Client: A phenylalanine on a target loop sits among the binder's hydrophobic side chains, and I'd like to understand the site around it. The target is an HpcH/HpaI aldolase/citrate lyase family protein from Bacillales.

Target sequence: MKHFDVLSKSDLKAFFKYSPAEFSRDTARETLGLALGAALYTPGSRQDIASKILGGNYRRGAFAGLATLIICLEDAVADAELVDAEKNVAEQLKRLDAANSCQLTEGPALFLRIRSAAQLDGLIASAGKALSILTGIVFPKCDAENLRAFFQALDRASEAAGRNLYALPLLETKEVLYAETRQHTLKEIYGILKEKADRILTVRVGATDFSSLYGLRRPVERTIYDVHVVRDCLVDIINQFGRAEDGFIVSGPVYEHFSTVQFPFVASEAEKTLWEEVQLDVLNGFKGKTCIHPSQIMTVNAGYMVTKETYDDASLILAESGKFNGILQSPTRNKMNEVKPHLSWARKIAAQAEVYGVLNENFKPIDVLNHIRSNQLSTQL

Starting minibinder, 66 residues: STEERIHAVLRRIAAGDQTKETFAELVQLFKQYNREHGITDKAEIMRNVFRMFRENGLDLNDILFR

Folding the sequences together gives this model.
Amino acid sequence: MKHFDVLSKSDLKAFFKYSPAEFSRDTARETLGLALGAALYTPGSRQDIASKILGGNYRRGAFAGLATLIICLEDAVADAELVDAEKNVAEQLKRLDAANSCQLTEGPALFLRIRSAAQLDGLIASAGKALSILTGIVFPKCDAENLRAFFQALDRASEAAGRNLYALPLLETKEVLYAETRQHTLKEIYGILKEKADRILTVRVGATDFSSLYGLRRPVERTIYDVHVVRDCLVDIINQFGRAEDGFIVSGPVYEHFSTVQFPFVASEAEKTLWEEVQLDVLNGFKGKTCIHPSQIMTVNAGYMVTKETYDDASLILAESGKFNGILQSPTRNKMNEVKPHLSWARKIAAQAEVYGVLNENFKPIDVLNHIRSNQLSTQL
Amino acid sequence: STEERIHAVLRRIAAGDQTKETFAELVQLFKQYNREHGITDKAEIMRNVFRMFRENGLDLNDILFR
Repeated sequence: MKHFDVLSKSDLKAFFKYSPAEFSRDTARETLGLALGAALYTPGSRQDIASKILGGNYRRGAFAGLATLIICLEDAVADAELVDAEKNVAEQLKRLDAANSCQLTEGPALFLRIRSAAQLDGLIASAGKALSILTGIVFPKCDAENLRAFFQALDRASEAAGRNLYALPLLETKEVLYAETRQHTLKEIYGILKEKADRILTVRVGATDFSSLYGLRRPVERTIYDVHVVRDCLVDIINQFGRAEDGFIVSGPVYEHFSTVQFPFVASEAEKTLWEEVQLDVLNGFKGKTCIHPSQIMTVNAGYMVTKETYDDASLILAESGKFNGILQSPTRNKMNEVKPHLSWARKIAAQAEVYGVLNENFKPIDVLNHIRSNQLSTQL
Repeated sequence: STEERIHAVLRRIAAGDQTKETFAELVQLFKQYNREHGITDKAEIMRNVFRMFRENGLDLNDILFR
């Protein structure tokens, strides 16, 4: 897979100084965690998952650019449907395993959001080695009590699959949200996740669950950062899991609005607000974002393109590492680059630039996103 | 002509008529224009869209994500 492969060779050459590198579910853990980007949820009750993967449908049309698909057996499936959805997921995985198709390696990385450790054990029994189709497991409603059971079930699932399956722990409980329990709860979760760091691709956040605990639903024109009781929790999550000395990657919260019809010539209010929220996610140290509609994929992924200015600053810092220079003027002469305090940032930018590419001097991510939308518009004319 | 009708709609857009209905009308007119002129090349389609917007004091890039 490559990010922005919807672009032609000539467009890639025009926009990028360094084009996005190829990656797969077998790419090194730290790089793969950065590459996940827009992560699209799909209900585990859908019977067309295997056929859409085998047909390459999750990489084209409305799904163009999708690197990560999360099959959900949790919130997206009603309790009355759960047994049938579990059977369906097992059958979909078995169909994919039996097909032995190149579409499995060229398609998005696949994850399963479970309800419990016991449900994963049930899927070991029903799917067996077909669990090897998955890249990893999303752990819902994480706390200190369930995390060790989740990791133990992950180990059993990995053994049955014959490959390492990654964890994606999801922070969404009231104990994480409420101020009187937040600091203690985050500290306990951090202690467990730190021990298991080599098993984790991304830590995830459930802002819909957080908002619902206050009975709140933000309107289409507002970012999650405008919902102050949720924003304060997101700040504390990044305070715990965004530290430069740690290797955690935290994926941004869902934006719950979308348009089912992309209106020609004009971005919807939902699309404009999503772009604003992605810019705030990037500023605040999030990598990637949970998505609920295909229209969100390209907007989220575009936020992670690296500008030439940013790349040149990071490259200068990395080239001077091990030398004492104190202060460097940036290549654009508009800010100060300090070798020691900026080294962690420079390493993160270099890793991001490899996956999402480095733009030519005259371009910003919005320019590429607008070009992609213009190409989509041309198909309607 | 279809081109004159396109410019009439673009002048309305420039004057502030930026509703769903107005942009839907513009889509149909561009589809008709392209059919009438045998234009199927997507690069040529978009060059004509950007040109006609610019001729009416509009920049399509300002509209797409502004």

Consultant: That is target Phe265. The binder's second and third helices and its tail loop gather around it and also reach the target's C-terminal region. Every structure and binding outcome here comes from modelling, not measurement.

Client: The first trial pairs p.Ile63Phe with p.Phe65Tyr in the binder's tail. What happens?

Consultant: Ile63 starts against target Val266, and Phe65 against target Ala267, Glu271, Ile366, Leu369, Asn370 and Arg373. The pair is predicted to strengthen binding and becomes the baseline. Phe63 keeps the Val266 contact and forms a backbone hydrogen bond with Ala267, while Tyr65 hydrogen-bonds to target Thr299 and, through its backbone, Asn370. These bonds may anchor the tail, but neither replacement can be credited alone.

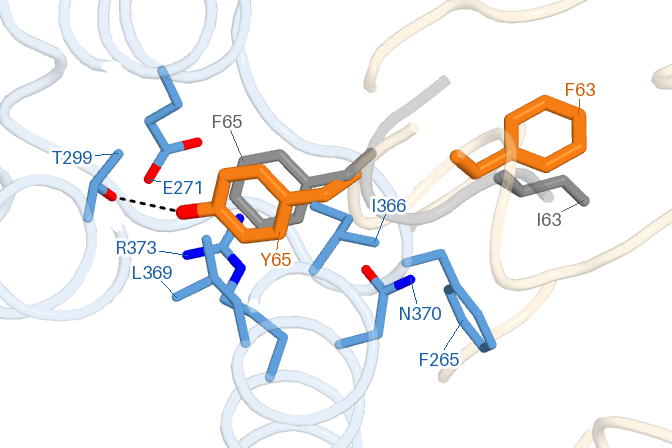
Binder p.Ile63Phe and p.Phe65Tyr, old side chains gray and new ones orange, with target residues including Glu271, Thr299 and Asn370 in blue. The close-ups each come from a single predicted structure, whose polar contacts are dashed; the discussion ignores those that don't recur across predictions.

Client: What about p.Val27Gln in the second helix?

Consultant: Val27 touches target Pro264, Phe265 and Leu381. Glutamine comes out ahead in the prediction and is carried forward. It gives up Phe265 but adds a hydrogen bond to the backbone of target Gln380, so a longer, polar side chain seems to suit this edge.

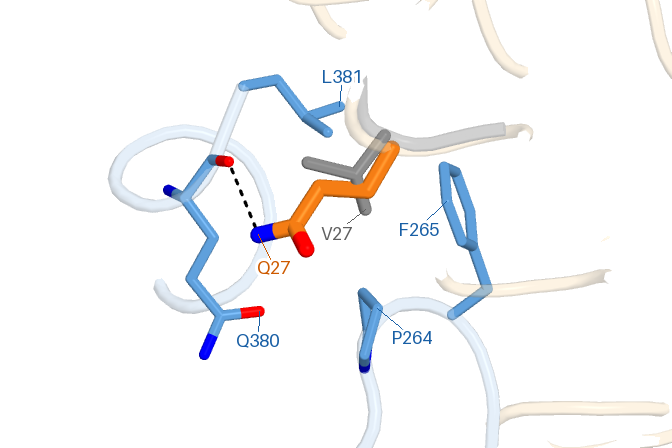
Binder p.Val27Gln with target Pro264, Phe265, Gln380 and Leu381.

Client: And p.Leu26Ala, next door?

Consultant: Leu26 rests against target Phe265. This replacement is predicted to weaken binding, so leucine stays. Alanine still reaches the ring, but binder contacts with target Ser374, Leu377 and Leu381 drop away elsewhere. Leucine's shape probably supports the surrounding packing.

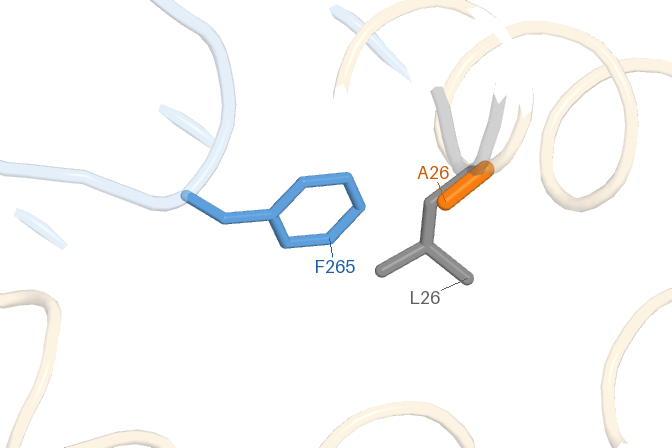
Binder p.Leu26Ala beside target Phe265.

Client: How does p.Arg66Ala fare at the binder's tip?

Consultant: Arg66 only grazes target Ile366. The change is predicted to be neutral and is not kept. Alanine makes no lasting contact, and binder Tyr65 loses its hold on target Glu271 and Thr299, apparently at little cost.

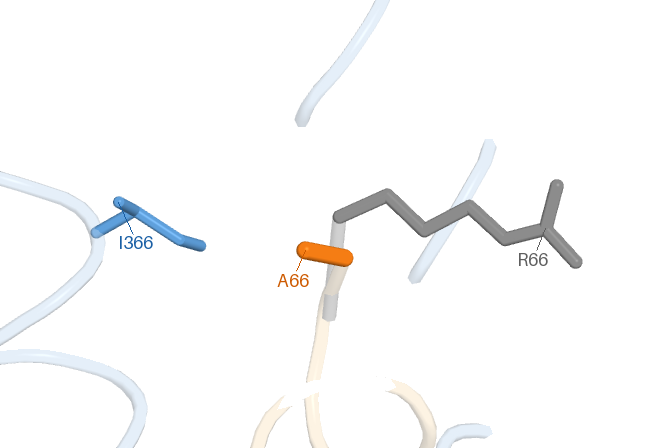
Binder p.Arg66Ala with target Ile366.

Client: What does p.Phe53Thr do in the third helix?

Consultant: Phe53 lies against target Phe265. Threonine comes out behind in the prediction, leaving the baseline unchanged. It makes no steady contact with the target, probably because a short, polar side chain cannot cover the distance the ring spans.

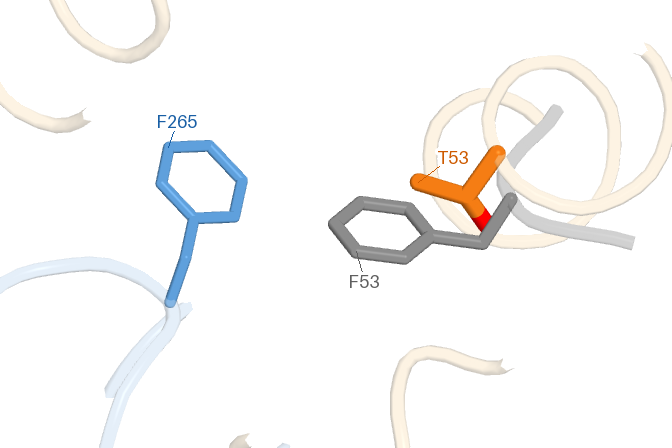
Binder p.Phe53Thr with target Phe265.

Client: Suppose p.Phe53Ala comes with p.Leu64Tyr?

Consultant: Phe53 meets target Phe265, while Leu64 in the tail lies along target Asn370, Arg373 and Ser374. The pair is predicted to be strongly deleterious and is dropped. Ala53 loses touch with the target, and Tyr64 keeps Asn370 and Arg373 but not Ser374. Removing the ring at 53 plausibly contributes, as with threonine, but tyrosine's share cannot be separated.

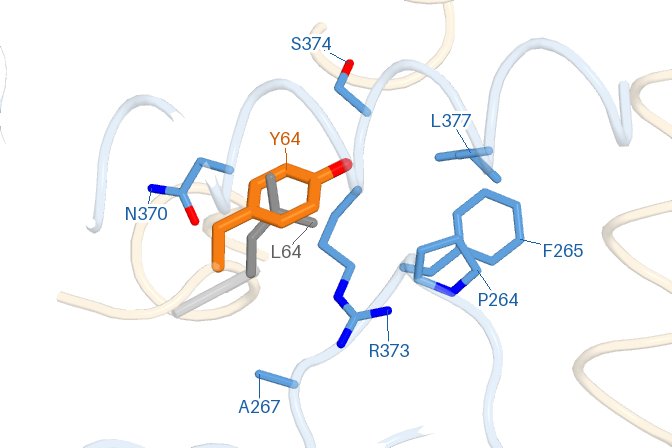
Binder p.Leu64Tyr with target residues including Phe265, Asn370, Arg373 and Ser374.

Client: And p.Leu64Phe by itself?

Consultant: Leucine again starts on target Asn370, Arg373 and Ser374. This replacement is predicted to strengthen binding greatly, and it joins the baseline. Phe64 keeps those partners and adds target Phe265 and Leu377, so its larger nonpolar surface seems to bridge the target's loop and helix. Binder Tyr65 also trades its hydrogen bond with target Thr299 for one with Glu271, and now touches target Trp275.

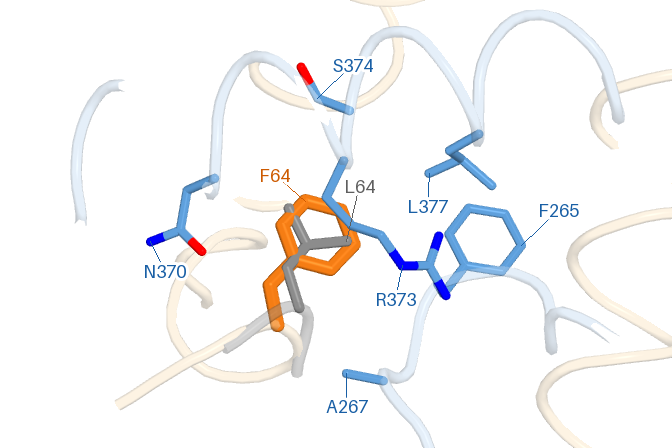
Binder p.Leu64Phe with target residues including Phe265, Arg373 and Leu377.

Client: What comes of p.Phe53Ser together with p.Phe63Leu?

Consultant: Phe53 contacts target Phe265, and Phe63 touches target Val266 while bonding to the Ala267 backbone. The pair falls far behind in the prediction and is set aside. Leu63 preserves those interactions, whereas Ser53 has no stable target contact. That points toward the missing ring at 53, though leucine may add to the loss.

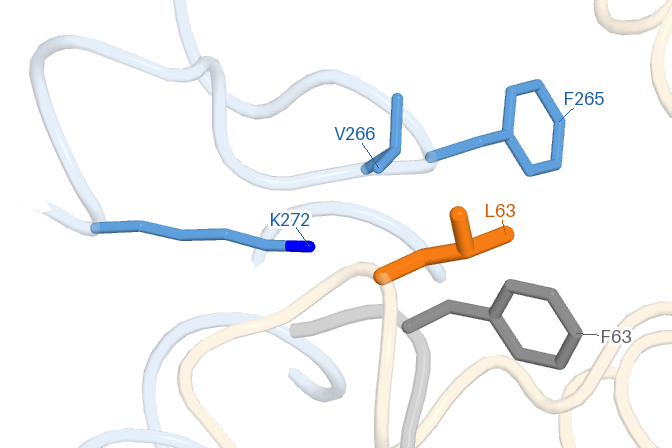
Binder p.Phe63Leu with target Phe265, Val266 and Lys272.

Client: How about p.Gln27Trp with p.Lys42Asn?

Consultant: Gln27 touches target Pro264 and Leu381 and bonds to Gln380; Lys42, in the third helix, meets target Ser378. Binding is predicted to weaken sharply, so neither is kept. Trp27 retains Pro264 and the hydrogen bond but loses Leu381, while Asn42 still meets Ser378. The bulky indole or the lost positive charge could be responsible, and this trial cannot tell which.

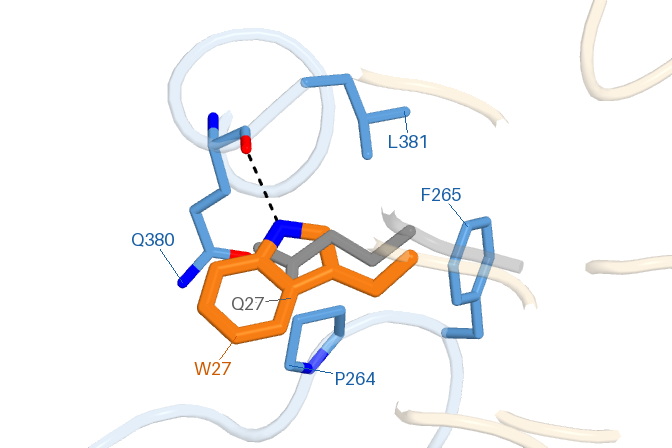
Binder p.Gln27Trp with target Pro264, Phe265, Gln380 and Leu381.

Client: What if p.Tyr65Phe restores the original residue there?

Consultant: Tyr65 sits among target Trp275, Ile366, Leu369 and Arg373, with hydrogen bonds to Glu271 and Asn370. The prediction comes out about level, and tyrosine remains. Phenylalanine loses the bond to Glu271 but keeps the packing and the backbone bond to Asn370, suggesting that the hydroxyl adds little.

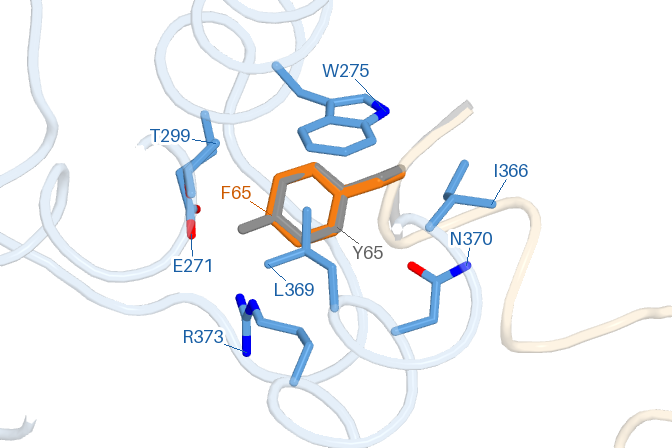
Binder p.Tyr65Phe with target residues including Glu271, Trp275 and Ile366.

Client: And adding a hydroxyl in the second helix, with p.Phe30Tyr?

Consultant: Phe30 touches target Phe265 and Leu381. The replacement is predicted to be neutral, so the baseline stands. Tyrosine keeps both partners, and either ring appears to serve.

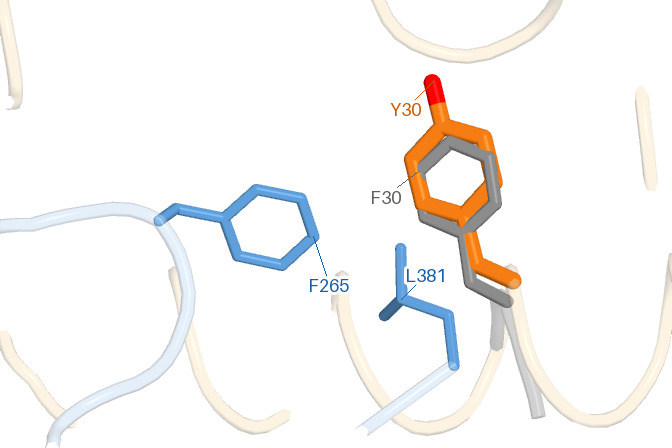
Binder p.Phe30Tyr with target Phe265 and Leu381.

Client: What does p.Asn61Gly do in the tail?

Consultant: Asn61 leans on target Asn370. Glycine is predicted to be deleterious and is not adopted. It only brushes Asn370, and its flexibility may also make the tail harder to hold in place.

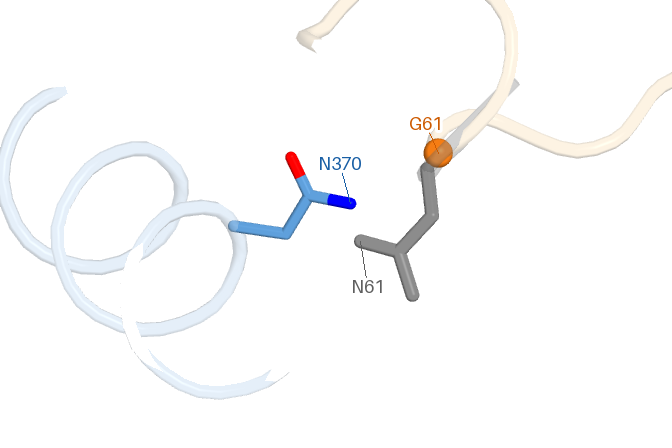
Binder p.Asn61Gly with target Asn370.

Client: How does p.Leu26Met compare with the baseline?

Consultant: Leu26 still sits against target Phe265. Methionine comes out behind in the prediction, so leucine is retained. Met26 reaches Phe265, but binder Leu60 loses target Leu377, as it does with alanine at 26. Leucine's branched shape seems to matter beyond simple hydrophobicity.

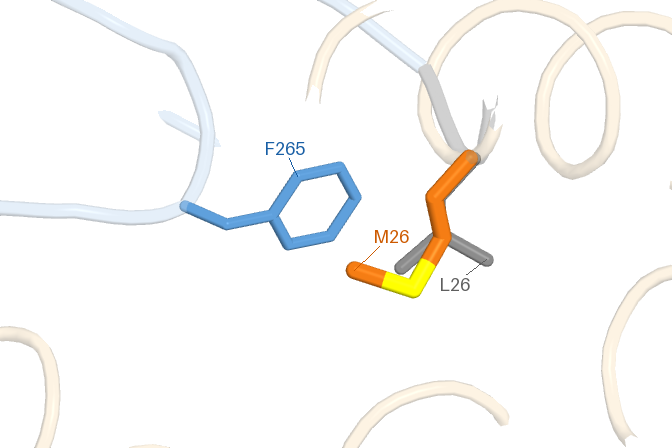
Binder p.Leu26Met beside target Phe265.

Client: And p.Asn34Val, farther along that helix?

Consultant: In this baseline, Asn34 has only glancing contact with target Leu381. Predicted binding is essentially unchanged, and asparagine stays. Valine is just as peripheral, which probably explains the indifference.

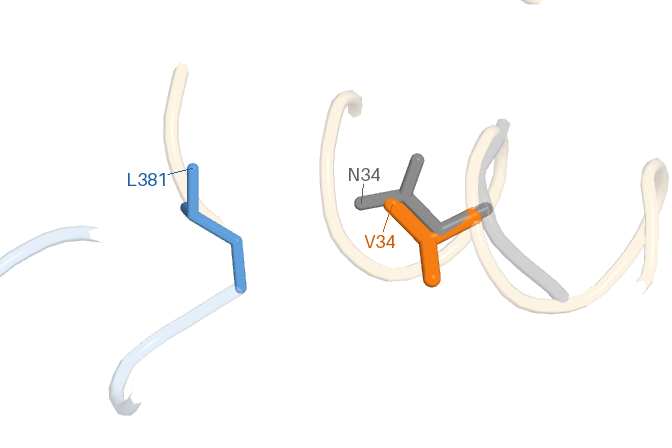
Binder p.Asn34Val with target Leu381.

Client: What about introducing a charge with p.Phe23Arg?

Consultant: Phe23, also in the second helix, touches target Phe265 and Val266. The trial is predicted to be neutral and is not carried forward. Arginine keeps only Val266, while binder Phe64 gains Val266 and loses target Asn370 and Leu377. The contacts do not readily explain why this costs so little.

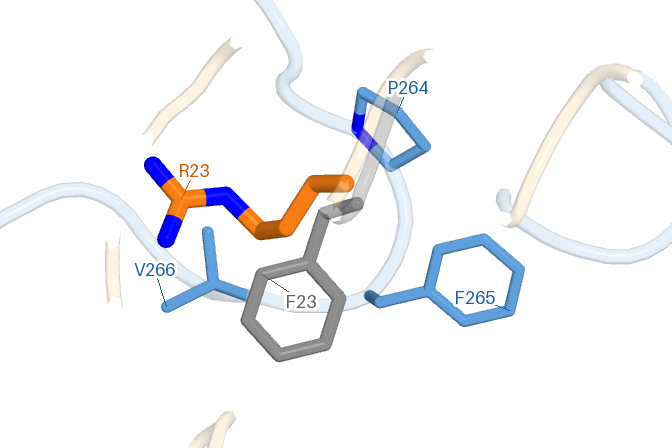
Binder p.Phe23Arg with target Pro264, Phe265 and Val266.

Client: What happens with p.Arg66Val?

Consultant: Arg66 now lies near target Lys272, another positive charge. Valine is predicted to weaken binding greatly and is rejected. It skims target Lys272 and Ile366, while binder Tyr65 loses its Glu271 bond and Trp275 contact, and binder Val49 leaves target Phe265. Since alanine is tolerated on an earlier baseline, valine's branching near the backbone may disturb the tail, but that is uncertain.

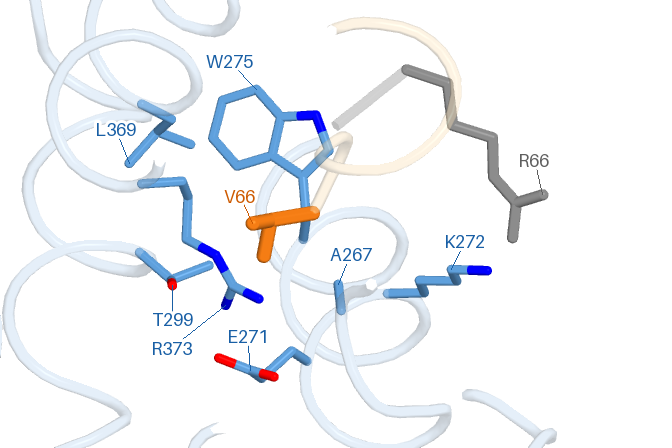
Binder p.Arg66Val, with the old binder laid onto the new pose, and target residues including Glu271, Lys272 and Trp275.

Client: Which design is best overall?

Consultant: The one carrying p.Val27Gln, p.Ile63Phe, p.Leu64Phe and p.Phe65Tyr, which comes out far ahead of the start in the prediction.

Its sequence: STEERIHAVLRRIAAGDQTKETFAELQQLFKQYNREHGITDKAEIMRNVFRMFRENGLDLNDFFYR

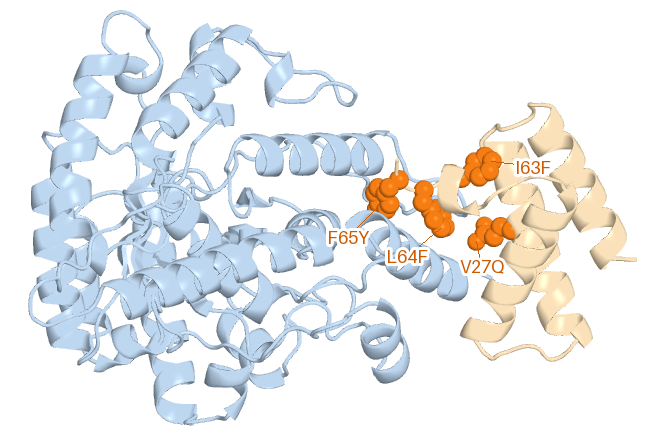
The whole final complex, target pale blue and binder pale orange, with side chains that differ from the start as orange spheres.

Client: So what does this target want from a binder?

Consultant: The predictions favor a well-fitted hydrophobic enclosure around target Phe265, with binder Leu26 and Phe53 against it and Phe64 bridging to the target helix around Arg373. At the edge, they favor binder Gln27, which can hydrogen-bond to the backbone of target Gln380. In the tail, the favored design has Asn61 against target Asn370, a backbone bond from Phe63 to target Ala267, and an aromatic ring at 65 near target Trp275 and Ile366.

Phenylalanine and tyrosine do about equally well at binder positions 30 and 65, and Arg23 and Val34 are tolerated. The predictions argue against small residues at 53, alanine or methionine at 26, glycine at 61 and valine at 66. Trp27, Asn42, Leu63 and Tyr64 appear only in losing pairs, so they call for caution, though their individual effects remain unknown.